# Designing an antibody against nigerythrin

The target is nigerythrin from a Clostridiales bacterium: MYPPMIEDAKAEGNNEAARIFHYANEAEKVHARLYDEALANLGNEPEGQDYYLCPICGYIHKGKESTSPCPICGAKPSIFKKS

The starting antibody Fv has a heavy chain (HC) and a light chain (LC), each numbered sequentially: VH: EVQLVQSGAEVKKPGASVKVSCKASGYTFTNYYIYWVRQAPGQGLEWIGEIDPEKGKTNFNEKFKSRATLTVDTSTSTAYLELSSLRSEDTAVYYCARGSILDYWGQGTLVTVSS VL: DIQMTQSPSSLSASVGDRVTITCKASQNEESYRAWFQQKPGKAPKGLIYSTSLLQSGVPSRFSGSGSGTDFTLTISSLQPEDFATYYCQQSSPDSSTFGQGTKVEIK

The two are predicted to dock like this:
Amino acid sequence: MYPPMIEDAKAEGNNEAARIFHYANEAEKVHARLYDEALANLGNEPEGQDYYLCPICGYIHKGKESTSPCPICGAKPSIFKKS
Amino acid sequence: EVQLVQSGAEVKKPGASVKVSCKASGYTFTNYYIYWVRQAPGQGLEWIGEIDPEKGKTNFNEKFKSRATLTVDTSTSTAYLELSSLRSEDTAVYYCARGSILDYWGQGTLVTVSS
Amino acid sequence: DIQMTQSPSSLSASVGDRVTITCKASQNEESYRAWFQQKPGKAPKGLIYSTSLLQSGVPSRFSGSGSGTDFTLTISSLQPEDFATYYCQQSSPDSSTFGQGTKVEIK
């Protein structure tokens, strides 16, 4: 029998702060990957690469300007800011 | 706390129009598109369209494009769906939802179309 | 336009069972894939987005996977609160389509 304090029952009320924390955790995985890629490519990084930040959750999109919503938090496409 | 609160149930005759409201609170209204989805009794979910609340840009399911209008009032953080030339098959619960991942949903608005 | 074929349309299972629901899109698009749970009289609730990411507060017994045109929702150990109807979704920049739904009933 599962514990009666399963987090999904509390999540039915969904606190916006808990959602933002969840989104930020997912975005941090992307940041770690980008850092690892930069380390692997020291001295050989491609020129002209742009980075776009979702200011809501911290997700970073590498490459060209995105026309799609943020894949982590669902914010509109124009939310992204070039870094 | 993020909430999407919709207007109450409507009963309409064929040929009439209905306007459903969706008042958002607890977040920056213009950061997320508002999506509209309906569900006929005993049926599945059907996407109607979406709107950028900042710029008013819309995308529609082709099925609804000629009869649906999506608008917003940013001063009240409220989105609206208007559906015209109603038919009995438009009887459904109409939902609004936030963002492309649809993380928050309104409670739904039942629209009944009958003669 | 994209058609979504969800299977099975219904199933009966016992508490503790592993349940798998499959969705097939008619076209492989660069697109958004999600799963929703709906209980009678309630709005849908997001479970999985972007193919395999859990929505906030969703228990880890739910998982999503897929590639190409096929994607799945798995419940690793079915619980009493999990009987509901489940919908898949695929969306692209200018369109969205839901599957027909799968009703999960407990034996």
């Amino acid at each position: 029998m599962y514990p009666p304090m399963i987090e999904d029952a509390k999540a039915e009320g969904n606190n916006e702060a808990a959602r933002i924390f969840h989104y930020a955790n997912e975005a941090e995985k992307v940041h770690a990957r980008l850092y690892d890629e930069a380390l692997a490519n020291l001295g050989n990084e491609p020129e002209g690469q742009d980075y776009y930040l979702c200011p809501i959750c911290g997700y970073i999109h590498k490459g060209k300007e995105s026309t799609s919503p943020c894949p982590i938090c669902g914010a509109k496409p124009s939310i992204f800011k070039k870094s | 706390e993020v909430q999407l609160v919709q207007s109450g149930a409507e009963v309409k005759k064929p040929g009439a129009s209905v306007k459903v409201s969706c008042k958002a609170s607890g977040y920056t209204f213009t950061n997320y598109y508002i999506y509209w989805v309906r569900q006929a009794p005993g049926q599945g979910l059907e996407w109607i369209g979406e709107i950028d609340p900042e710029k008013g840009k819309t995308n529609f399911n082709e099925k609804f494009k000629s009869r649906a209008t999506l608008t917003v009032d940013t001063s009240t953080s409220t989105a609206y769906l208007e559906l015209s030339s109603l038919r009995s098959e438009d009887t459904a619960v109409y939902y609004c939802a936030r963002g492309s991942i649809l993380d928050y949903w309104g409670q739904g608005t039942l629209v009944t179309v009958s003669s | 336009d994209i058609q979504m074929t969800q299977s099975p349309s219904s199933l009966s299972a016992s508490v503790g069972d592993r349940v798998t629901i499959t969705c097939k899109a008619s076209q492989n698009e660069e697109s958004y894939r999600a799963w929703f749970q709906q209980k009678p009289g309630k709005a849908p609730k997001g479970l999985i987005y972007s193919t395999s990411l859990l929505q906030s507060g969703v228990p880890s017994r739910f998982s999503g996977s897929g590639s190409g045109t096929d994607f799945t929702l798995t419940i690793s150990s079915l619980q009493p609160e999990d009987f509901a109807t489940y919908y898949c979704q695929q969306s692209s920049p200018d369109s969205s389509t839901f599957g027909q739904g799968t009703k999960v009933e407990i034996k």

All structures and outcomes here are computed predictions, untested by experiment.

## The CDR1 loops and the base of HC CDR3

The first trial is LC Y32F, which removes the hydroxyl from a tyrosine resting against target Pro71. Predicted binding is unchanged, and the starting sequence remains the working design. Phenylalanine touches target Pro69, Cys70 and Pro71, suggesting that the hydroxyl is dispensable here.

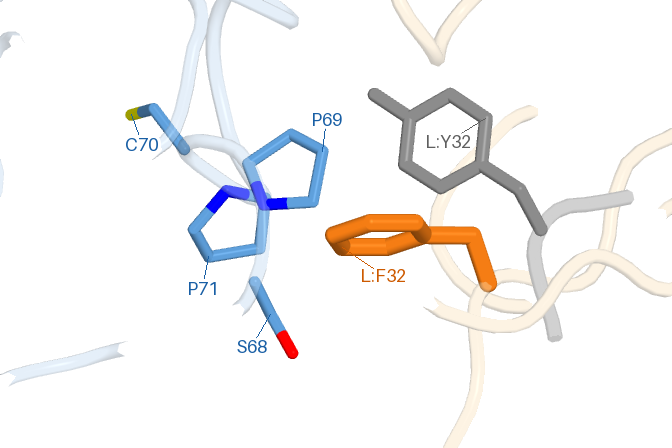
LC Y32F beside target Pro69, Cys70 and Pro71, with the old side chain gray, the new one orange and target residues blue. Each close-up shows one of several predicted models, with close polar atoms joined by dashes; only those that persist from model to model count as bonds in the text.

HC Y32W enlarges a CDR1 ring that lies against target Ile56, Gly74 and Ala75. Predicted binding is improved, and the mutation joins the working design. Tryptophan keeps those contacts and adds a hydrogen bond to the backbone of target Cys73. The indole probably suits this spot because it combines a broad nonpolar face with a well-placed NH donor.

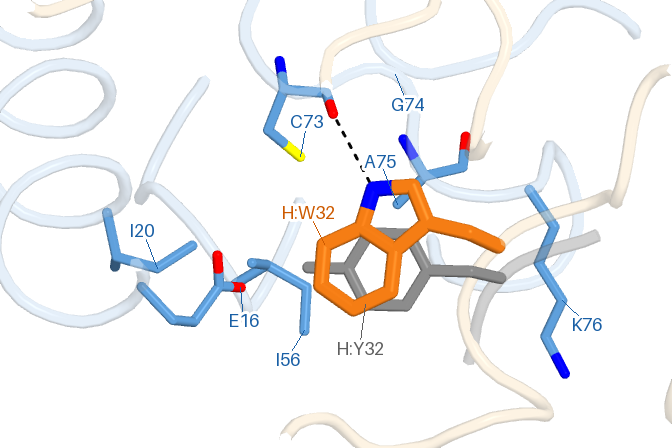
HC Y32W with target Ile56, Cys73, Gly74 and Ala75.

At the base of CDR3, HC R98V replaces an arginine that forms a salt bridge with target Glu16. Predicted binding is sharply reduced, so arginine stays. The complex cannot be modelled reliably, but a short, uncharged valine would presumably leave the glutamate without its partner.

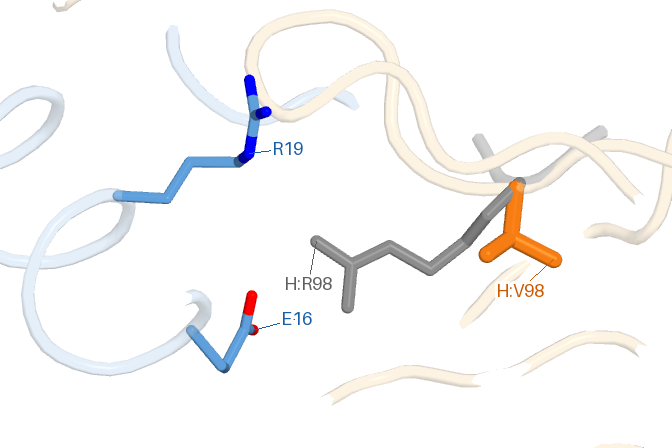
HC R98V laid over the earlier design's pose, near target Glu16 and Arg19.

The next trial combines HC G26K/D103Y. Gly26 only grazes target Glu16, while Asp103 touches target Arg19 and hydrogen-bonds to target Tyr23. The pair is predicted to be harmful and is dropped. Lys26 finds no lasting partner, Tyr103 loses the bond to Tyr23, and LC Gln55 loses its bond to Arg19. Disruption of this polar network may explain the result, though neither mutation is tested alone.

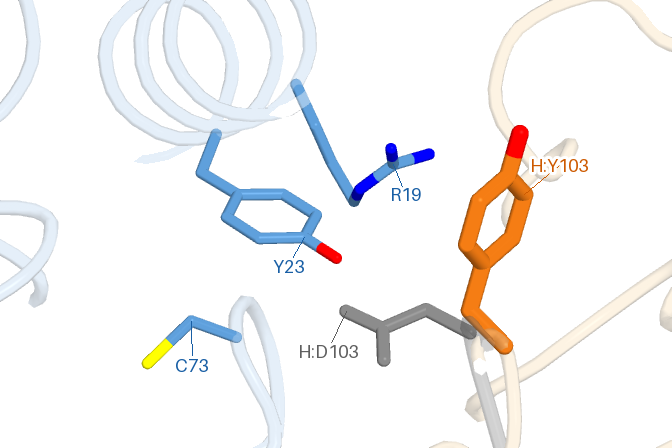
HC D103Y with target Arg19, Tyr23 and Cys73.

## LC CDR2 and the middle of HC CDR3

LC S50Y puts a ring in place of a serine that hydrogen-bonds to the backbone of target Pro71. This is predicted to be helpful, and Tyr50 is carried forward. The hydrogen bond goes, but the ring lies against target Val30, Pro71 and Ile72. Covering this hydrophobic patch seems to be worth more than the small polar contact.

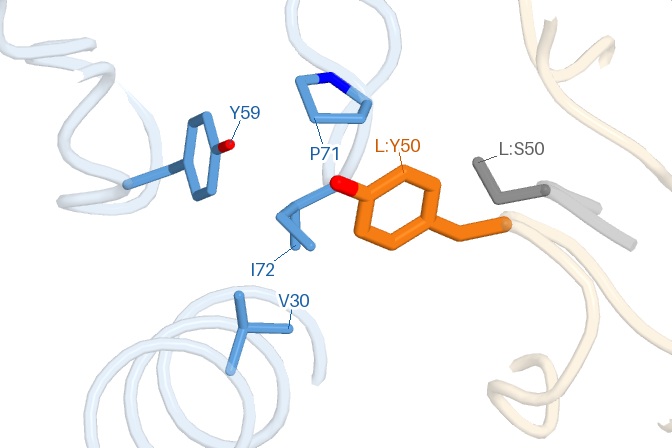
LC S50Y among target Val30, Pro71 and Ile72.

Farther along the loop, LC S56W changes a serine that touches target His22 and hydrogen-bonds to it through the backbone. Predicted binding is unchanged, and serine is retained. Tryptophan preserves the bond and also reaches target Ala18 and Arg19, so extra contact does not automatically bring a benefit.

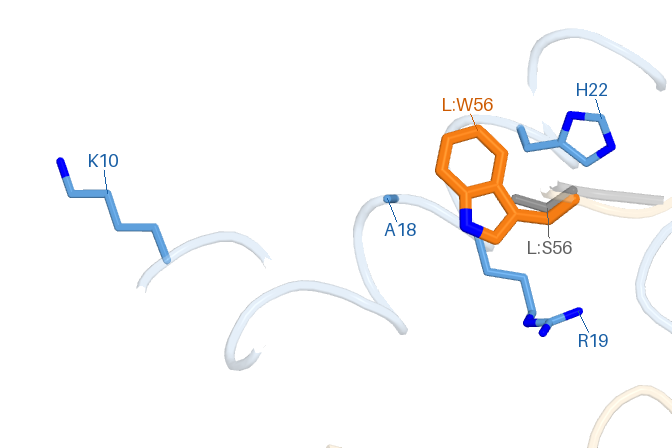
LC S56W with target Ala18, Arg19 and His22.

HC I101L/LC L53H alters both chains. HC Ile101 sits against target Tyr23, Cys73 and Gly74, and LC Leu53 against target Glu26. Together they improve predicted binding, and both enter the working design. Leu101 keeps Tyr23 and Cys73, His53 hydrogen-bonds to Glu26, and LC Tyr49 gains contact with Glu26 and a bond to target His22. Giving the glutamate a polar partner is a plausible reason, but the credit belongs to the pair.

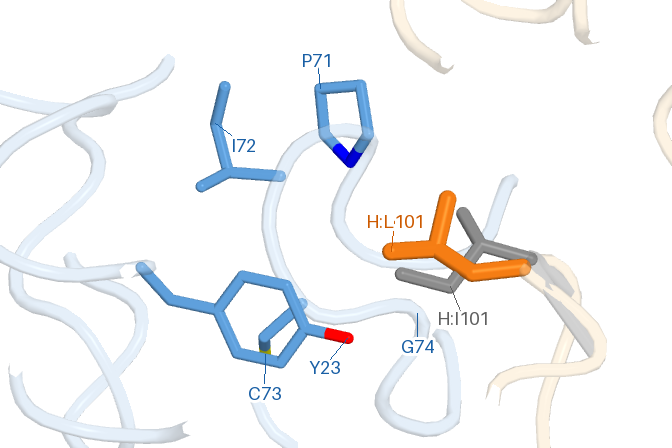
HC I101L with target Tyr23, Cys73 and Gly74.

LC Y50S restores the original serine where tyrosine now covers target Val30, Pro71 and Ile72. Predicted binding is reduced, so Tyr50 remains. Serine recovers its bond to the Pro71 backbone but gives up the hydrophobic contacts, supporting the idea that this patch prefers a ring.

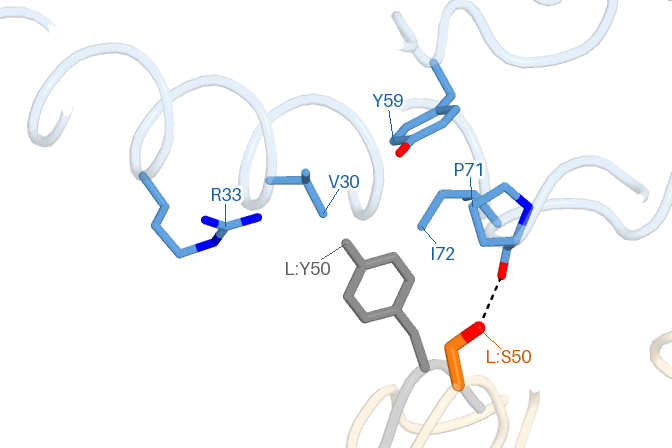
LC Y50S near target Val30, Pro71 and Ile72.

## Around target Glu16, Arg19 and Lys76

HC D103Q/Y104G changes two CDR3 neighbours. Asp103 contacts target Arg19 and Tyr23, while Tyr104 hydrogen-bonds to target Glu16 and Arg19. The combination is predicted to be very harmful and is set aside. No trustworthy structure emerges. Removing a charge and an entire ring probably dismantles the polar network, and glycine may also loosen the loop.

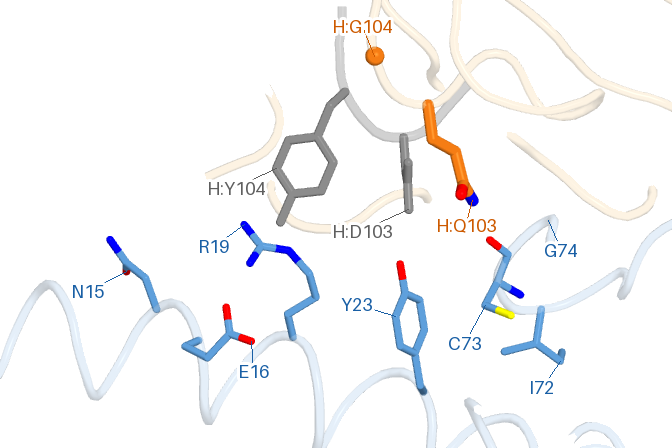
HC D103Q/Y104G with target Glu16, Arg19 and Tyr23.

HC R98Y offers a different replacement for the arginine paired with target Glu16. Predicted binding is reduced, though less than with valine, and Arg98 stays. Tyrosine hydrogen-bonds to target Glu16 and Arg19, but HC Tyr104 loses its bonds to both, and LC Gln55 its bond to Arg19. Even with a new salt bridge from HC Asp103 to Arg19, the rearrangement apparently cannot make up for what is lost.

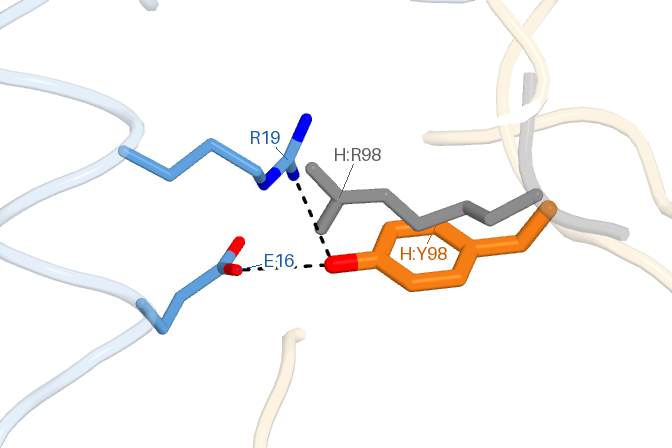
HC R98Y beside target Glu16 and Arg19.

In HC Y33E/D52M, the outgoing CDR1 tyrosine rests against target Lys76 and Pro77, and the CDR2 aspartate just brushes Lys76. Predicted binding is greatly reduced, and neither mutation is kept. The model cannot place the antibody with any certainty, so it is unclear whether the missing ring, the relocated negative charge or the methionine is responsible.

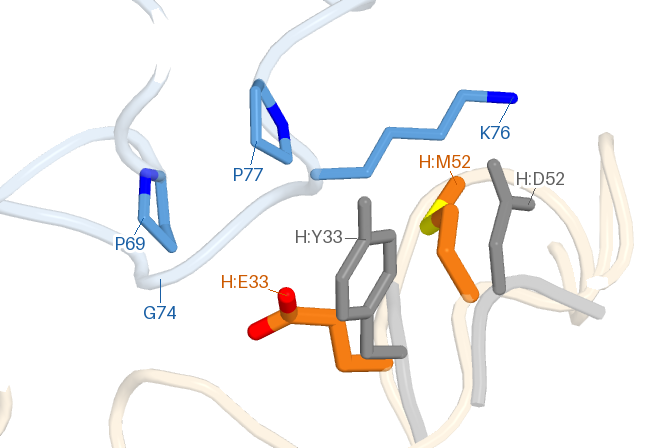
HC Y33E/D52M laid over the earlier design's pose, near target Lys76 and Pro77.

## Beside target His22 and Tyr23

LC S56F tries another aromatic in place of the serine next to target His22. It is predicted to be harmless, without improving on the working design, which keeps serine. Like tryptophan, phenylalanine adds target Ala18 and Arg19 while preserving the backbone bond. That bond, shared by all three residues, may matter more than the side chain.

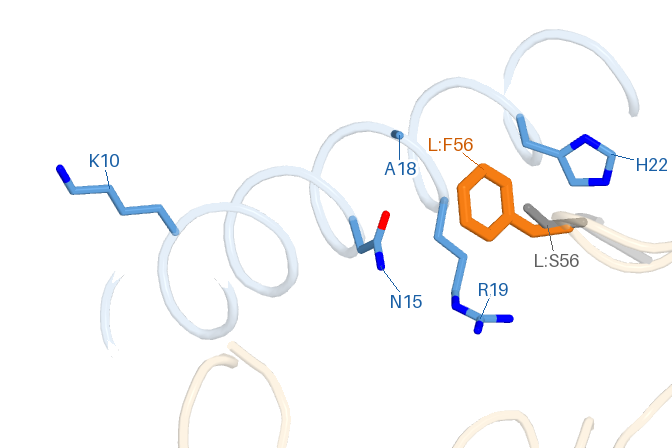
LC S56F with target Ala18, Arg19 and His22.

HC L101N swaps the leucine touching target Tyr23 and Cys73 for a polar residue of similar size. Predicted binding is unchanged, and leucine stays. Asparagine gives up those contacts and hydrogen-bonds to the backbone of target Ile72. The exchange seems roughly even, so this position need not be hydrophobic.

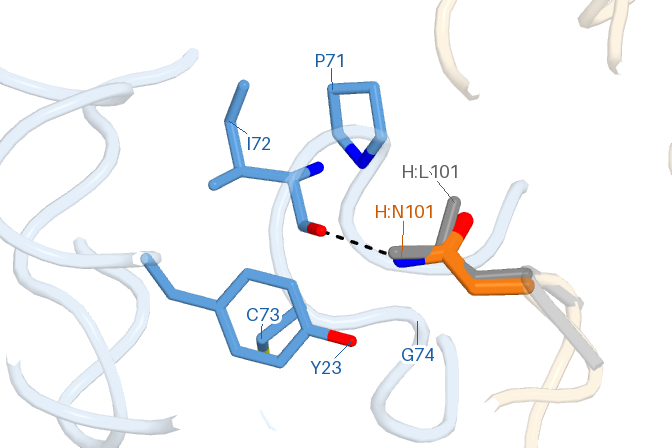
HC L101N with target Tyr23, Ile72 and Cys73.

## The target loop from Ser68 to Lys76

HC E54R reverses the charge of a CDR2 glutamate that forms a salt bridge with target Lys76. The mutation is predicted to be severely harmful and is discarded. There is no dependable model of the complex, but facing a lysine with an arginine would likely turn attraction into repulsion.

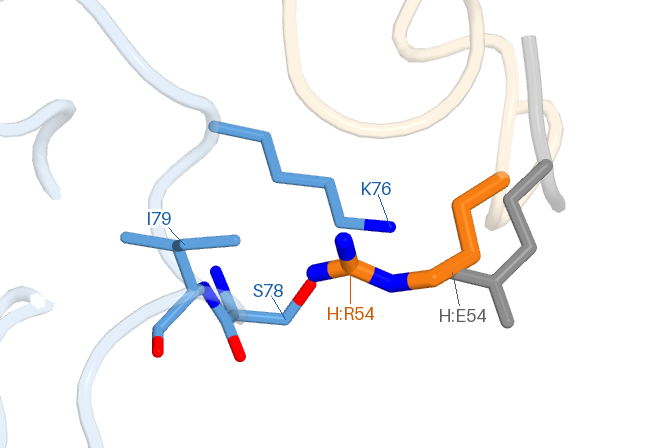
HC E54R laid over the earlier design's pose, near target Lys76, Ser78 and Ile79.

HC Y33V shrinks the residue lying against target Lys76 and Pro77. Predicted binding is reduced, and the working design keeps tyrosine. Valine hardly reaches Lys76 and loses Pro77, a loss that probably costs something when nothing offsets it.

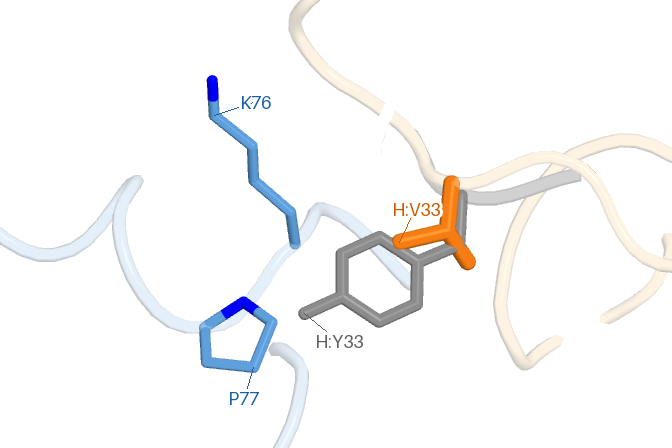
HC Y33V beside target Lys76 and Pro77.

HC Y33N/LC Y32M replaces that same tyrosine along with LC Tyr32, which now touches target Ser68, Pro69 and Pro71 and hydrogen-bonds to the Pro69 backbone. Predicted binding is unchanged, and the pair is not adopted. Asn33 only skims target Lys76, and Met32 retains just Pro69. However, HC Asp52 gains a salt bridge to Lys76, HC Asn31 contacts target Ile56, and LC Pro93 reaches target Thr67. These gains may compensate for the missing rings.

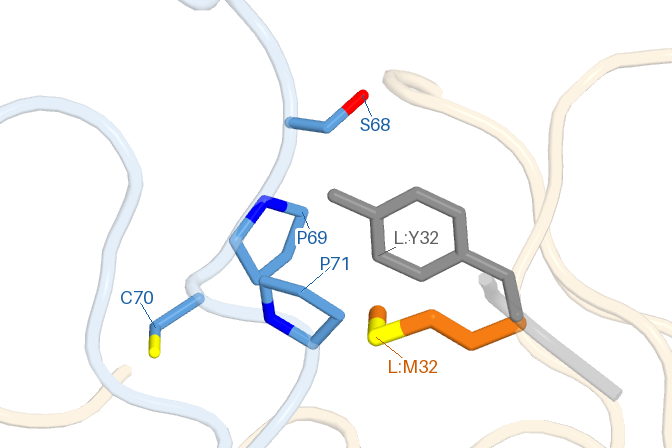
LC Y32M with target Ser68, Pro69 and Pro71.

## The complete interface

The best design carries HC Y32W/I101L and LC S50Y/L53H, and its predicted binding is greatly improved over the start: VH: EVQLVQSGAEVKKPGASVKVSCKASGYTFTNWYIYWVRQAPGQGLEWIGEIDPEKGKTNFNEKFKSRATLTVDTSTSTAYLELSSLRSEDTAVYYCARGSLLDYWGQGTLVTVSS VL: DIQMTQSPSSLSASVGDRVTITCKASQNEESYRAWFQQKPGKAPKGLIYYTSHLQSGVPSRFSGSGSGTDFTLTISSLQPEDFATYYCQQSSPDSSTFGQGTKVEIK

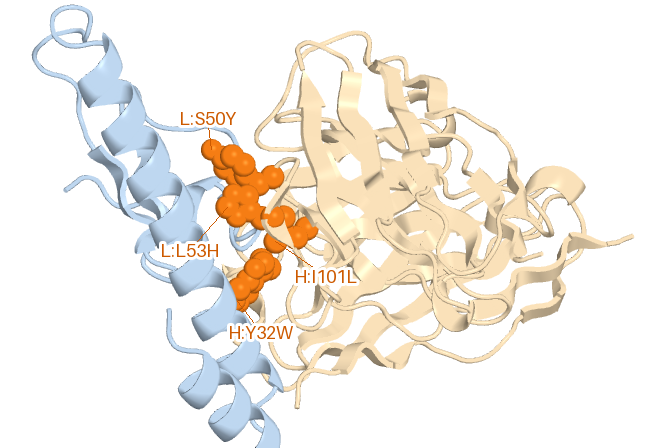
The whole final complex, with the target pale blue, the antibody pale orange and the side chains that differ from the start as orange spheres.

The predictions favor a binder that complements this target's charges: arginine at HC 98 for target Glu16, and glutamate at HC 54 for target Lys76. They also favor keeping HC Asp103 and Tyr104 in the polar network around target Glu16, Arg19 and Tyr23, although those two are only changed in paired mutations.

Large aromatics are favored at two sites: tryptophan at HC 32, against target Ile56 and the Cys73 to Ala75 backbone, and tyrosine at LC 50, over target Val30, Pro71 and Ile72. Histidine at LC 53, facing target Glu26, is favored together with leucine at HC 101. Tyrosine is a safe choice at HC 33, though asparagine is tolerated alongside LC Met32.

There is more freedom at LC 32, LC 56 and HC 101, and added bulk at LC 56 brings no predicted gain. The changes to avoid are a positive charge at HC 54, an uncharged replacement at HC 98, a small residue such as serine at LC 50, valine at HC 33, and mutations that gain contacts by breaking up the network around target Arg19.